# Tuning a nanobody against a DUF4625 protein from Leadbetterella byssophila

The starting design was a 120-residue nanobody (VHH) directed at a DUF4625 domain-containing protein from Leadbetterella byssophila. All structures and binding effects described here were computed, not measured.

Target sequence: MKKYIIFLFTLVVFAACKDNDPVIPGPQIQDLEVGSKNSKTVQRGKDLHLEAQVVAEAGIEIVRISIHPKSGAEGWTLSREVPELVGKKNGEIHLHLDIPADVTPGLYHVDIEVKDKAGKVAEAESDLTITE

Starting design: QVQLQESGGGLVQAGGSLRLSCAASGSTSSIKYMGWYRQAPGKEREQVAGISSDGRTLYADSVKGRFTISRDNDTVYLQMNSLKPEDTAVYYCAALSVRYDRGYRQTAYWGQGTQVTVSS

A model of the two together, with the target as the first chain:
């Protein structure tokens, strides 16, 4: 009894307090759009449209966007913070990211990370194809 | 990655019923929660109902007694009875995956949404 309760209590104390509750307890990333009309593609040398809604009841602490080659391949990477959302409970990511003309075409991965002021981290992912 | 496919939306008269379905596919073993949210034009997305992997349910006060969430494996259903015009919205299926590899980390997956319209 006590050992079982200690394990459950530890998870609640160090992680989201309501991990068995049927709610999303931390920040939410909604309506993620990568590429125009969510095409998940961009031609190198063009700009990439990136859009999402962020909801964080505890307040936004960090918004970070990363792009990197899929499966550990060598290639172009990008890391971008969105500091104008910090402190808000609702905000929109709306970016046009310049893709260099000399990027290796291929499969890339887009990661969005939102940390709230309660320490909870929400992630969203999308594939991205960079074409010739 | 988890993909969610919703179905069952449509147009219905007030007092009628609809049943929404959401099938999850992909890496579904890590899903701790599935549920339904709705969003009317110009409003924030609100939770309607949720069901955890251990079967616990939660409902918004506005739908208690009228809506029932259920789950069969990786498919969740929302039975909506006694529908009212204020239930008109786009209904989104949601699934939550949680990891603890560097603190609490969560990924919420969303369906495309299905329109429910309740006419008076």
């Amino acid at each position: 009894m006590k050992k079982y309760i200690i394990f459950l209590f530890t998870l609640v104390v160090f992680a989201a307090c309501k991990d068995n509750d049927p709610v999303i307890p931390g920040p939410q990333i909604q309506d993620l759009e990568v590429g125009s009309k969510n095409s998940k593609t961009v031609q190198r040398g063009k700009d990439l449209h990136l859009e999402a809604q962020v909801v964080a009841e505890a307040g936004i602490e960090i918004v970070r966007i990363s792009i990197h080659p899929k499966s550990g391949a060598e290639g172009w990477t990008l890391s971008r913070e969105v500091p104008e959302l910090v402190g808000k409970k609702n905000g929109e990511i709306h970016l046009h990211l310049d893709i260099p003309a000399d990027v290796t075409p291929g499969l890339y991965h887009v990661d969005i990370e939102v940390k709230d002021k309660a320490g909870k981290v929400a992630e969203a992912e999308s594939d991205l194809t960079i074409t010739e | 990655q988890v993909q969610l496919q919703e179905s069952g939306g449509g147009l219905v008269q007030a007092g009628g019923s609809l049943r929404l379905s959401c099938a999850a596919s992909g890496s579904t073993s890590s899903i701790k929660y599935m549920g339904w949210y709705r969003q009317a034009p110009g409003k924030e997305r609100e939770q309607v109902a949720g069901i955890s992997s251990d079967g616990r349910t939660l409902y918004a006060d506005s739908v208690k007694g009228r809506f029932t969430i259920s789950r069969d494996n990786d498919t969740v259903y929302l039975q909506m009875n006694s529908l009212k015009p204020e239930d008109t919205a786009v209904y989104y299926c949601a699934a939550l995956s949680v990891r603890y590899d560097r603190g609490y980390r969560q990924t919420a997956y969303w369906g495309q949404g299905t329109q429910v319209t309740v006419s008076s």

Residues are numbered sequentially along each chain, not by an antibody scheme. The nanobody's CDR3 lay along a target strand, with Y104 and Q106 hydrogen bonding backbone to backbone with target V121, and Q106 also with target E123. Binder R99 formed a salt bridge with target E123, and binder R105 with target E113 and E123.

A target loop ran across the nanobody's side, where target P22, V23 and I24 met a surface made of binder Y33, Y37, L58 and L96. Binder R56 paired with target D21. From the framework, R45 and W110 rested against target Q30, and R45 also paired with target D31.

1. L96F+Y104Q underperformed the starting design in silico. In CDR3, L96 had touched target I24, whereas the larger phenylalanine lay against target P25 and Q28. Q104 kept the tyrosine's contacts with target K120 and V121. Binder L58 gained target I24, but binder Y37, Q47 and R56 lost their respective interactions with target I24, P22 and D21. A less favorable seating of the loop may explain the result, though neither mutation was tested alone.

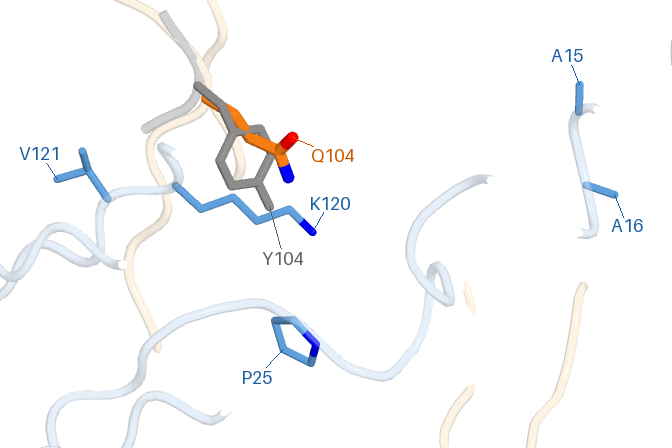
Y104Q beside target P25, K120 and V121, with the old side chain in gray, the new one in orange and target residues in blue. Dashes in these pictures mark polar contacts in a single prediction; the description keeps to bonds found in a majority of the models.

2. L58R+Y100D was predicted to destabilize the complex greatly relative to the start. In CDR2, arginine kept the leucine's contact with target P22 and added V23. In CDR3, Y100 had grazed target D19, while aspartate made no lasting contact. A new negative charge near this acidic loop may have been unfavorable, but the contacts do not explain so large a decline.

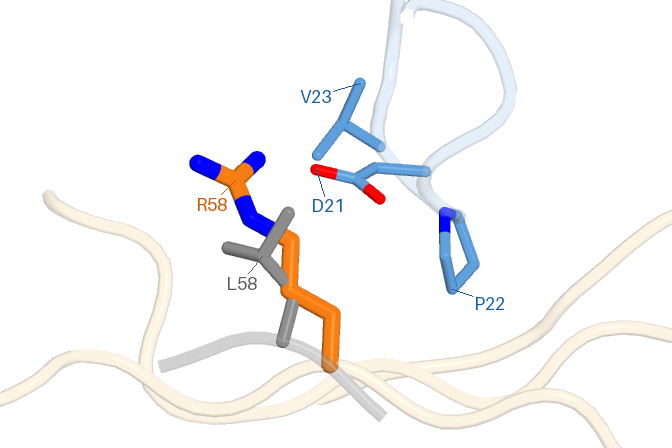
L58R with target D21, P22 and V23.

3. With Y104F+T107I, the nanobody fell far below the starting design in silico. In CDR3, Y104 had leaned on target K120, and T107 had just reached target E123. Both mutations removed a hydroxyl group beside these charged residues. The variant could not be placed reliably on the target, so its contacts were unknown.

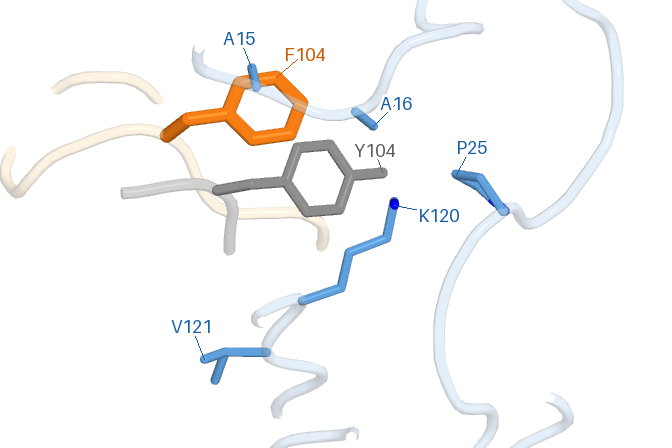
Y104F overlaid on the earlier design's pose, near target P25, K120 and V121.

4. L58F+A108V was predicted to stabilize the complex and became the running best, with both mutations carried forward. F58 covered target V23 as well as P22. In CDR3, A108 had only brushed target I24 and E123, whereas valine settled against I24. Fuller nonpolar contact with the loop plausibly outweighed the loss of binder R56's salt bridge to target D21 and binder W110's contact with target I24. Either mutation, or both, could have been responsible.

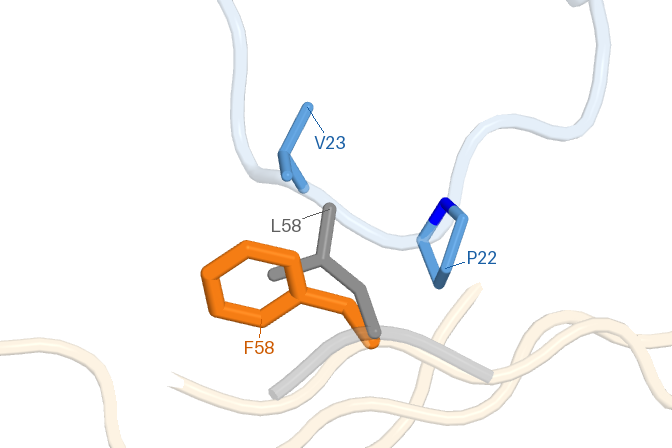
L58F next to target P22 and V23.

5. S52L+Q106N underperformed the running best by a wide margin in silico and yielded no trustworthy binding pose. S52 in CDR2 had sat at the edge of target P22. Q106, besides pairing with the target strand, had touched target G26 and A122 and hydrogen bonded to the backbone of G26 and P27. Asparagine, one methylene shorter, may have failed to link strand and loop, or leucine may have crowded the proline.

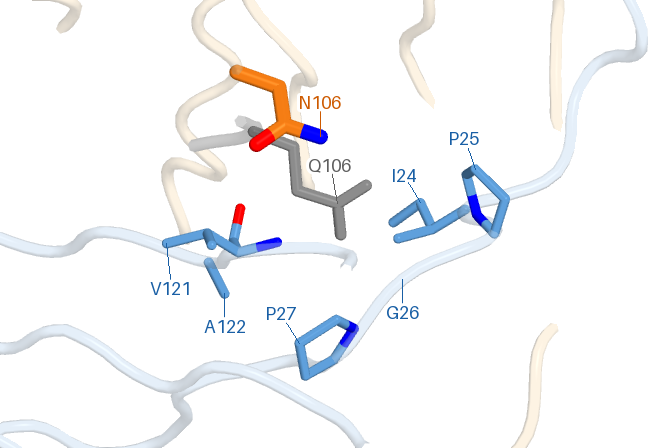
Q106N overlaid on the earlier design's pose, among target G26, P27, V121 and A122.

6. R56K+F58L outperformed the running best in silico. In CDR2, R56 had been lying against target N20 and hydrogen bonding to its backbone. Lysine instead formed a salt bridge with target D21 and touched P22, a natural fit for a charged tip on a flexible hydrocarbon stem. Position 58 returned to leucine, keeping target P22 and giving up V23. The recovered charge pair was a plausible source of the gain, although the reversion may have contributed. The new running best was the starting design with R56K+A108V.

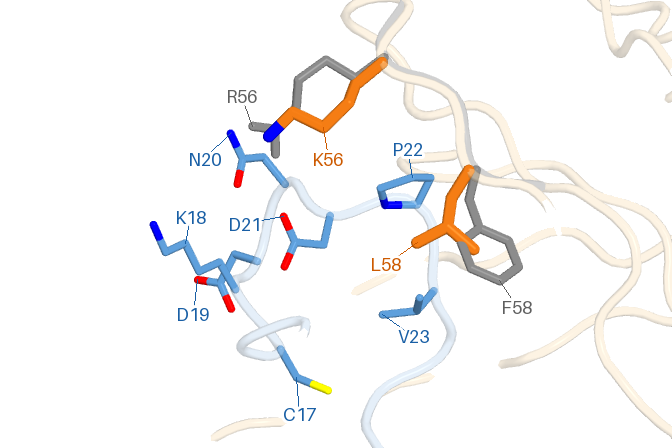
R56K+F58L along the target stretch from C17 to V23.

7. For L58V+R105Y, the prediction was a less stable complex than the running best. V58 still touched target P22, and Y105 in CDR3 still lay against target V121 and E123. However, the arginine's salt bridges to target E113 and E123 were gone, suggesting that a neutral ring was a poor substitute for positive charge at this acidic patch.

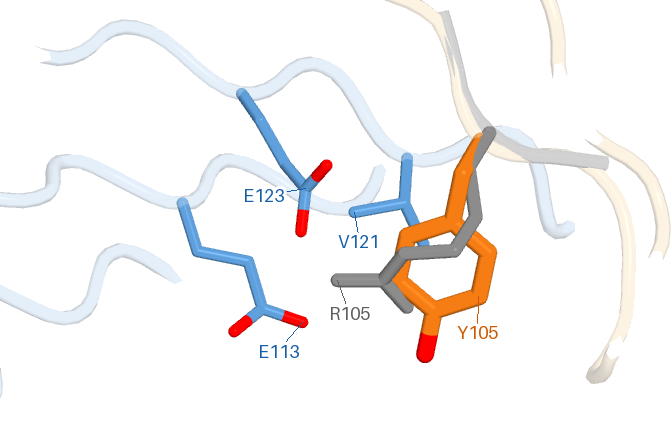
R105Y with target E113, V121 and E123.

8. D54K+L58F was predicted to destabilize the complex severely. D54 in CDR2 had skimmed target N20, and lysine found no steady partner. This time F58 touched only target P22, as leucine had, while binder S52 lost the contact it made with that proline in the running best. Since L58F had been part of an earlier gain, the charge reversal was the likelier cause, though phenylalanine may have behaved differently alongside binder K56.

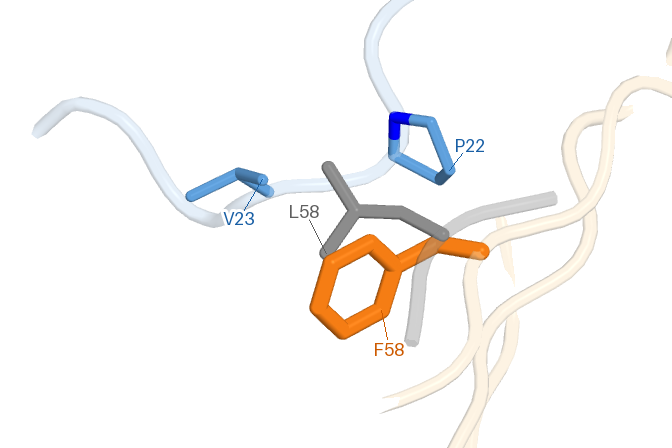
L58F beside target P22 and V23.

9. K56G+Y104F trailed far behind the running best in silico, and no dependable pose emerged. Glycine removed the side chain that had engaged target D21 and P22, while phenylalanine removed the hydroxyl from the ring beside target K120. Y104F had also featured in the steep decline of design 3, hinting that the hydroxyl mattered, but another mutation accompanied it each time.

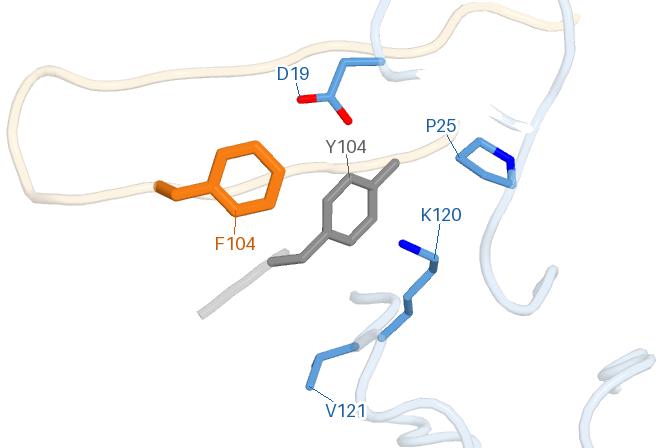
Y104F superimposed on the earlier design's pose, with target D19, P25, K120 and V121.

10. A94L+Y104G brought a large predicted destabilization, leaving the nanobody's placement uncertain. A94, at the base of CDR3, had been in marginal contact with target I24 and may have had little room to grow. Glycine at 104 removed the ring that had rested on target K120. It could in principle still bond to the backbone of target V121, but its flexibility may have made that pairing harder to hold.

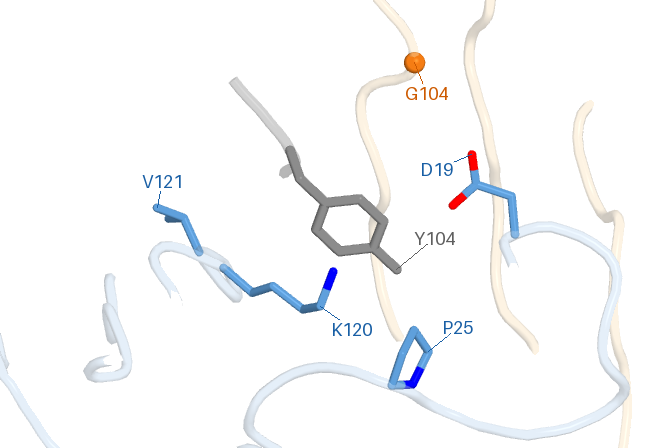
Y104G overlaid on the earlier design's pose, with target D19, P25, K120 and V121.

11. G50Y+V108R heavily underperformed the running best in silico. G50 in CDR2 had lain just within reach of target P22, and V108 had sat against target I24. The new contacts could not be modelled with confidence. Tyrosine may have taken space that the loop needed, and a long, charged arginine was probably a poor partner for isoleucine.

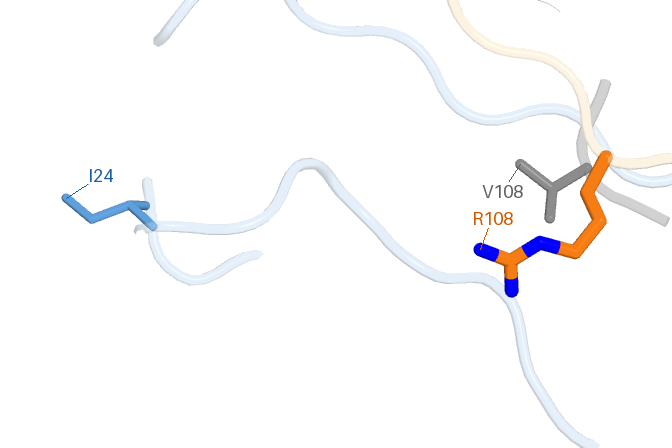
V108R next to target I24.

12. I51D+T57Q was predicted to destabilize the complex relative to the running best. Both CDR2 positions made only glancing contact with target P22 before and after, so the interface offered no explanation. This isoleucine usually points into a nanobody's core, where an aspartate could have unsettled the fold.

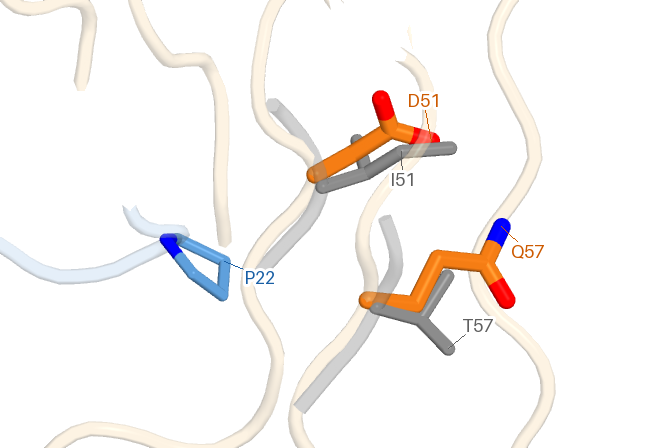
I51D+T57Q near target P22.

13. With Y33S+R105L, computed stability dropped far below that of the running best, and the pose was unresolved. Y33 in CDR1 had spanned target P22, V23 and I24, a surface too broad for serine to cover. Leucine at 105 could not form the salt bridges to target E113 and E123. The design probably weakened its hold on loop and strand at once.

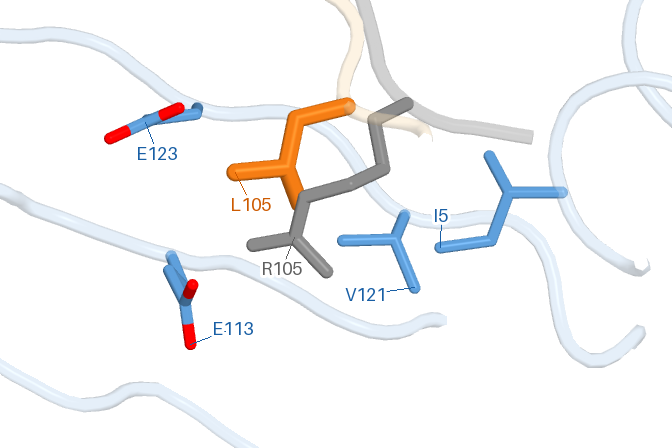
R105L with target E113, V121 and E123.

14. G50R+V108I was predicted to be strongly destabilizing. Where glycine had hardly reached the target, R50 hydrogen bonded to the backbone of target P22 and touched V23. I108 kept target I24 and added Q28. Yet binder Y33 lost its contacts with target P22, V23 and I24. As in design 11, bulk at position 50 may have intruded on the loop's seat, here adding contacts at the expense of more useful ones.

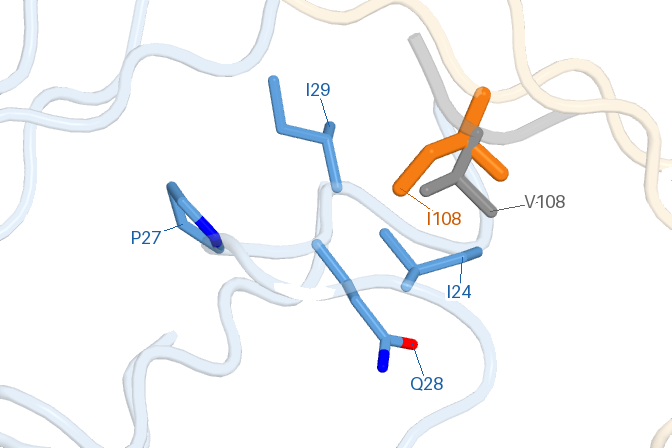
V108I among target I24, P27, Q28 and I29.

15. Y33H+Y100N performed about as well as the running best in silico and was not carried forward. H33 retained target P22 and V23, lost I24 and added a hydrogen bond to the V23 backbone. N100 gave up the tyrosine's faint contact with target D19. Binder W110 regained target I24, while binder S52 and K56 no longer lay against target P22. These exchanges apparently balanced, suggesting that a smaller, polar ring could serve at position 33.

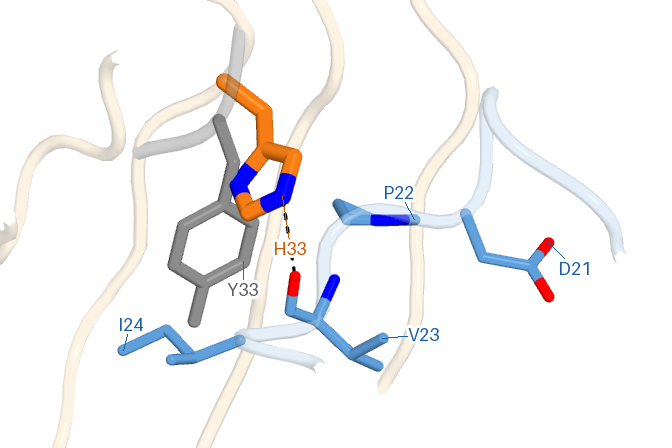
Y33H beside target D21, P22, V23 and I24.

16. Y33F+R105F underperformed the running best sharply in silico. The pose shifted, neither phenylalanine held a steady target contact, and binder S52 lost target P22. Thus the tyrosine's hold on the loop and the arginine's salt bridges both disappeared. Every design replacing R105 had declined, making the lost charge a reasonable suspect, although Y33F could not be cleared.

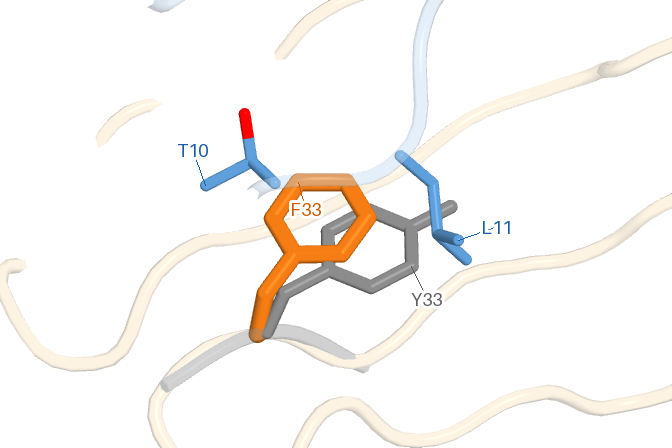
Y33F with the old binder overlaid on the new pose, near target T10 and L11.

The best design overall was design 6, which differed from the start by R56K+A108V. It far outperformed the starting design in silico, and its interface was predicted with confidence.

Final design: QVQLQESGGGLVQAGGSLRLSCAASGSTSSIKYMGWYRQAPGKEREQVAGISSDGKTLYADSVKGRFTISRDNDTVYLQMNSLKPEDTAVYYCAALSVRYDRGYRQTVYWGQGTQVTVSS

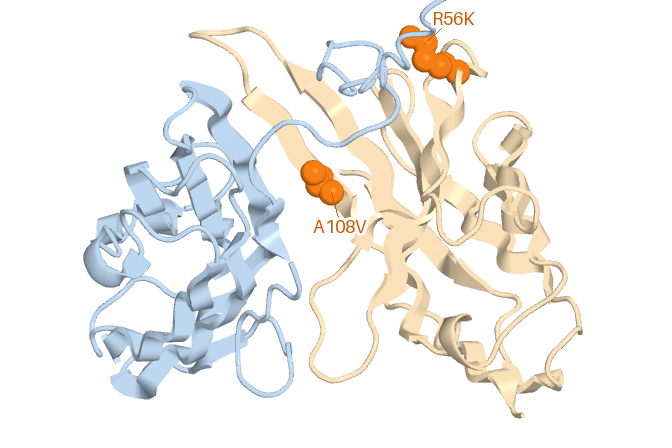
The whole final complex, with the target in pale blue, the binder in pale orange and the side chains changed by R56K+A108V as orange spheres.

The predictions favored a binder that held both the target's D21 to I24 loop and its strand around V121 and E123. At the loop, this meant a ring at binder position 33 (tyrosine, or possibly histidine), lysine at 56 to pair with target D21, and leucine at 58 against target P22. Binder Y37, L96 and V108 supplied nonpolar contact around target I24. At the strand, the favored arrangement kept binder Y104 and Q106 for backbone pairing, with the glutamine also reaching the loop, and positive charges at 99 and 105 facing the target's glutamates. Framework R45 and W110 completed the interface but were never varied.

Because mutations came in pairs, preferences at single positions remain inferences. With that limit, the predictions argued against removing the charge at binder position 105, replacing Y104, shortening Q106, putting bulky residues at the small positions 50, 52 and 94, or introducing charges that had no evident partner on the target.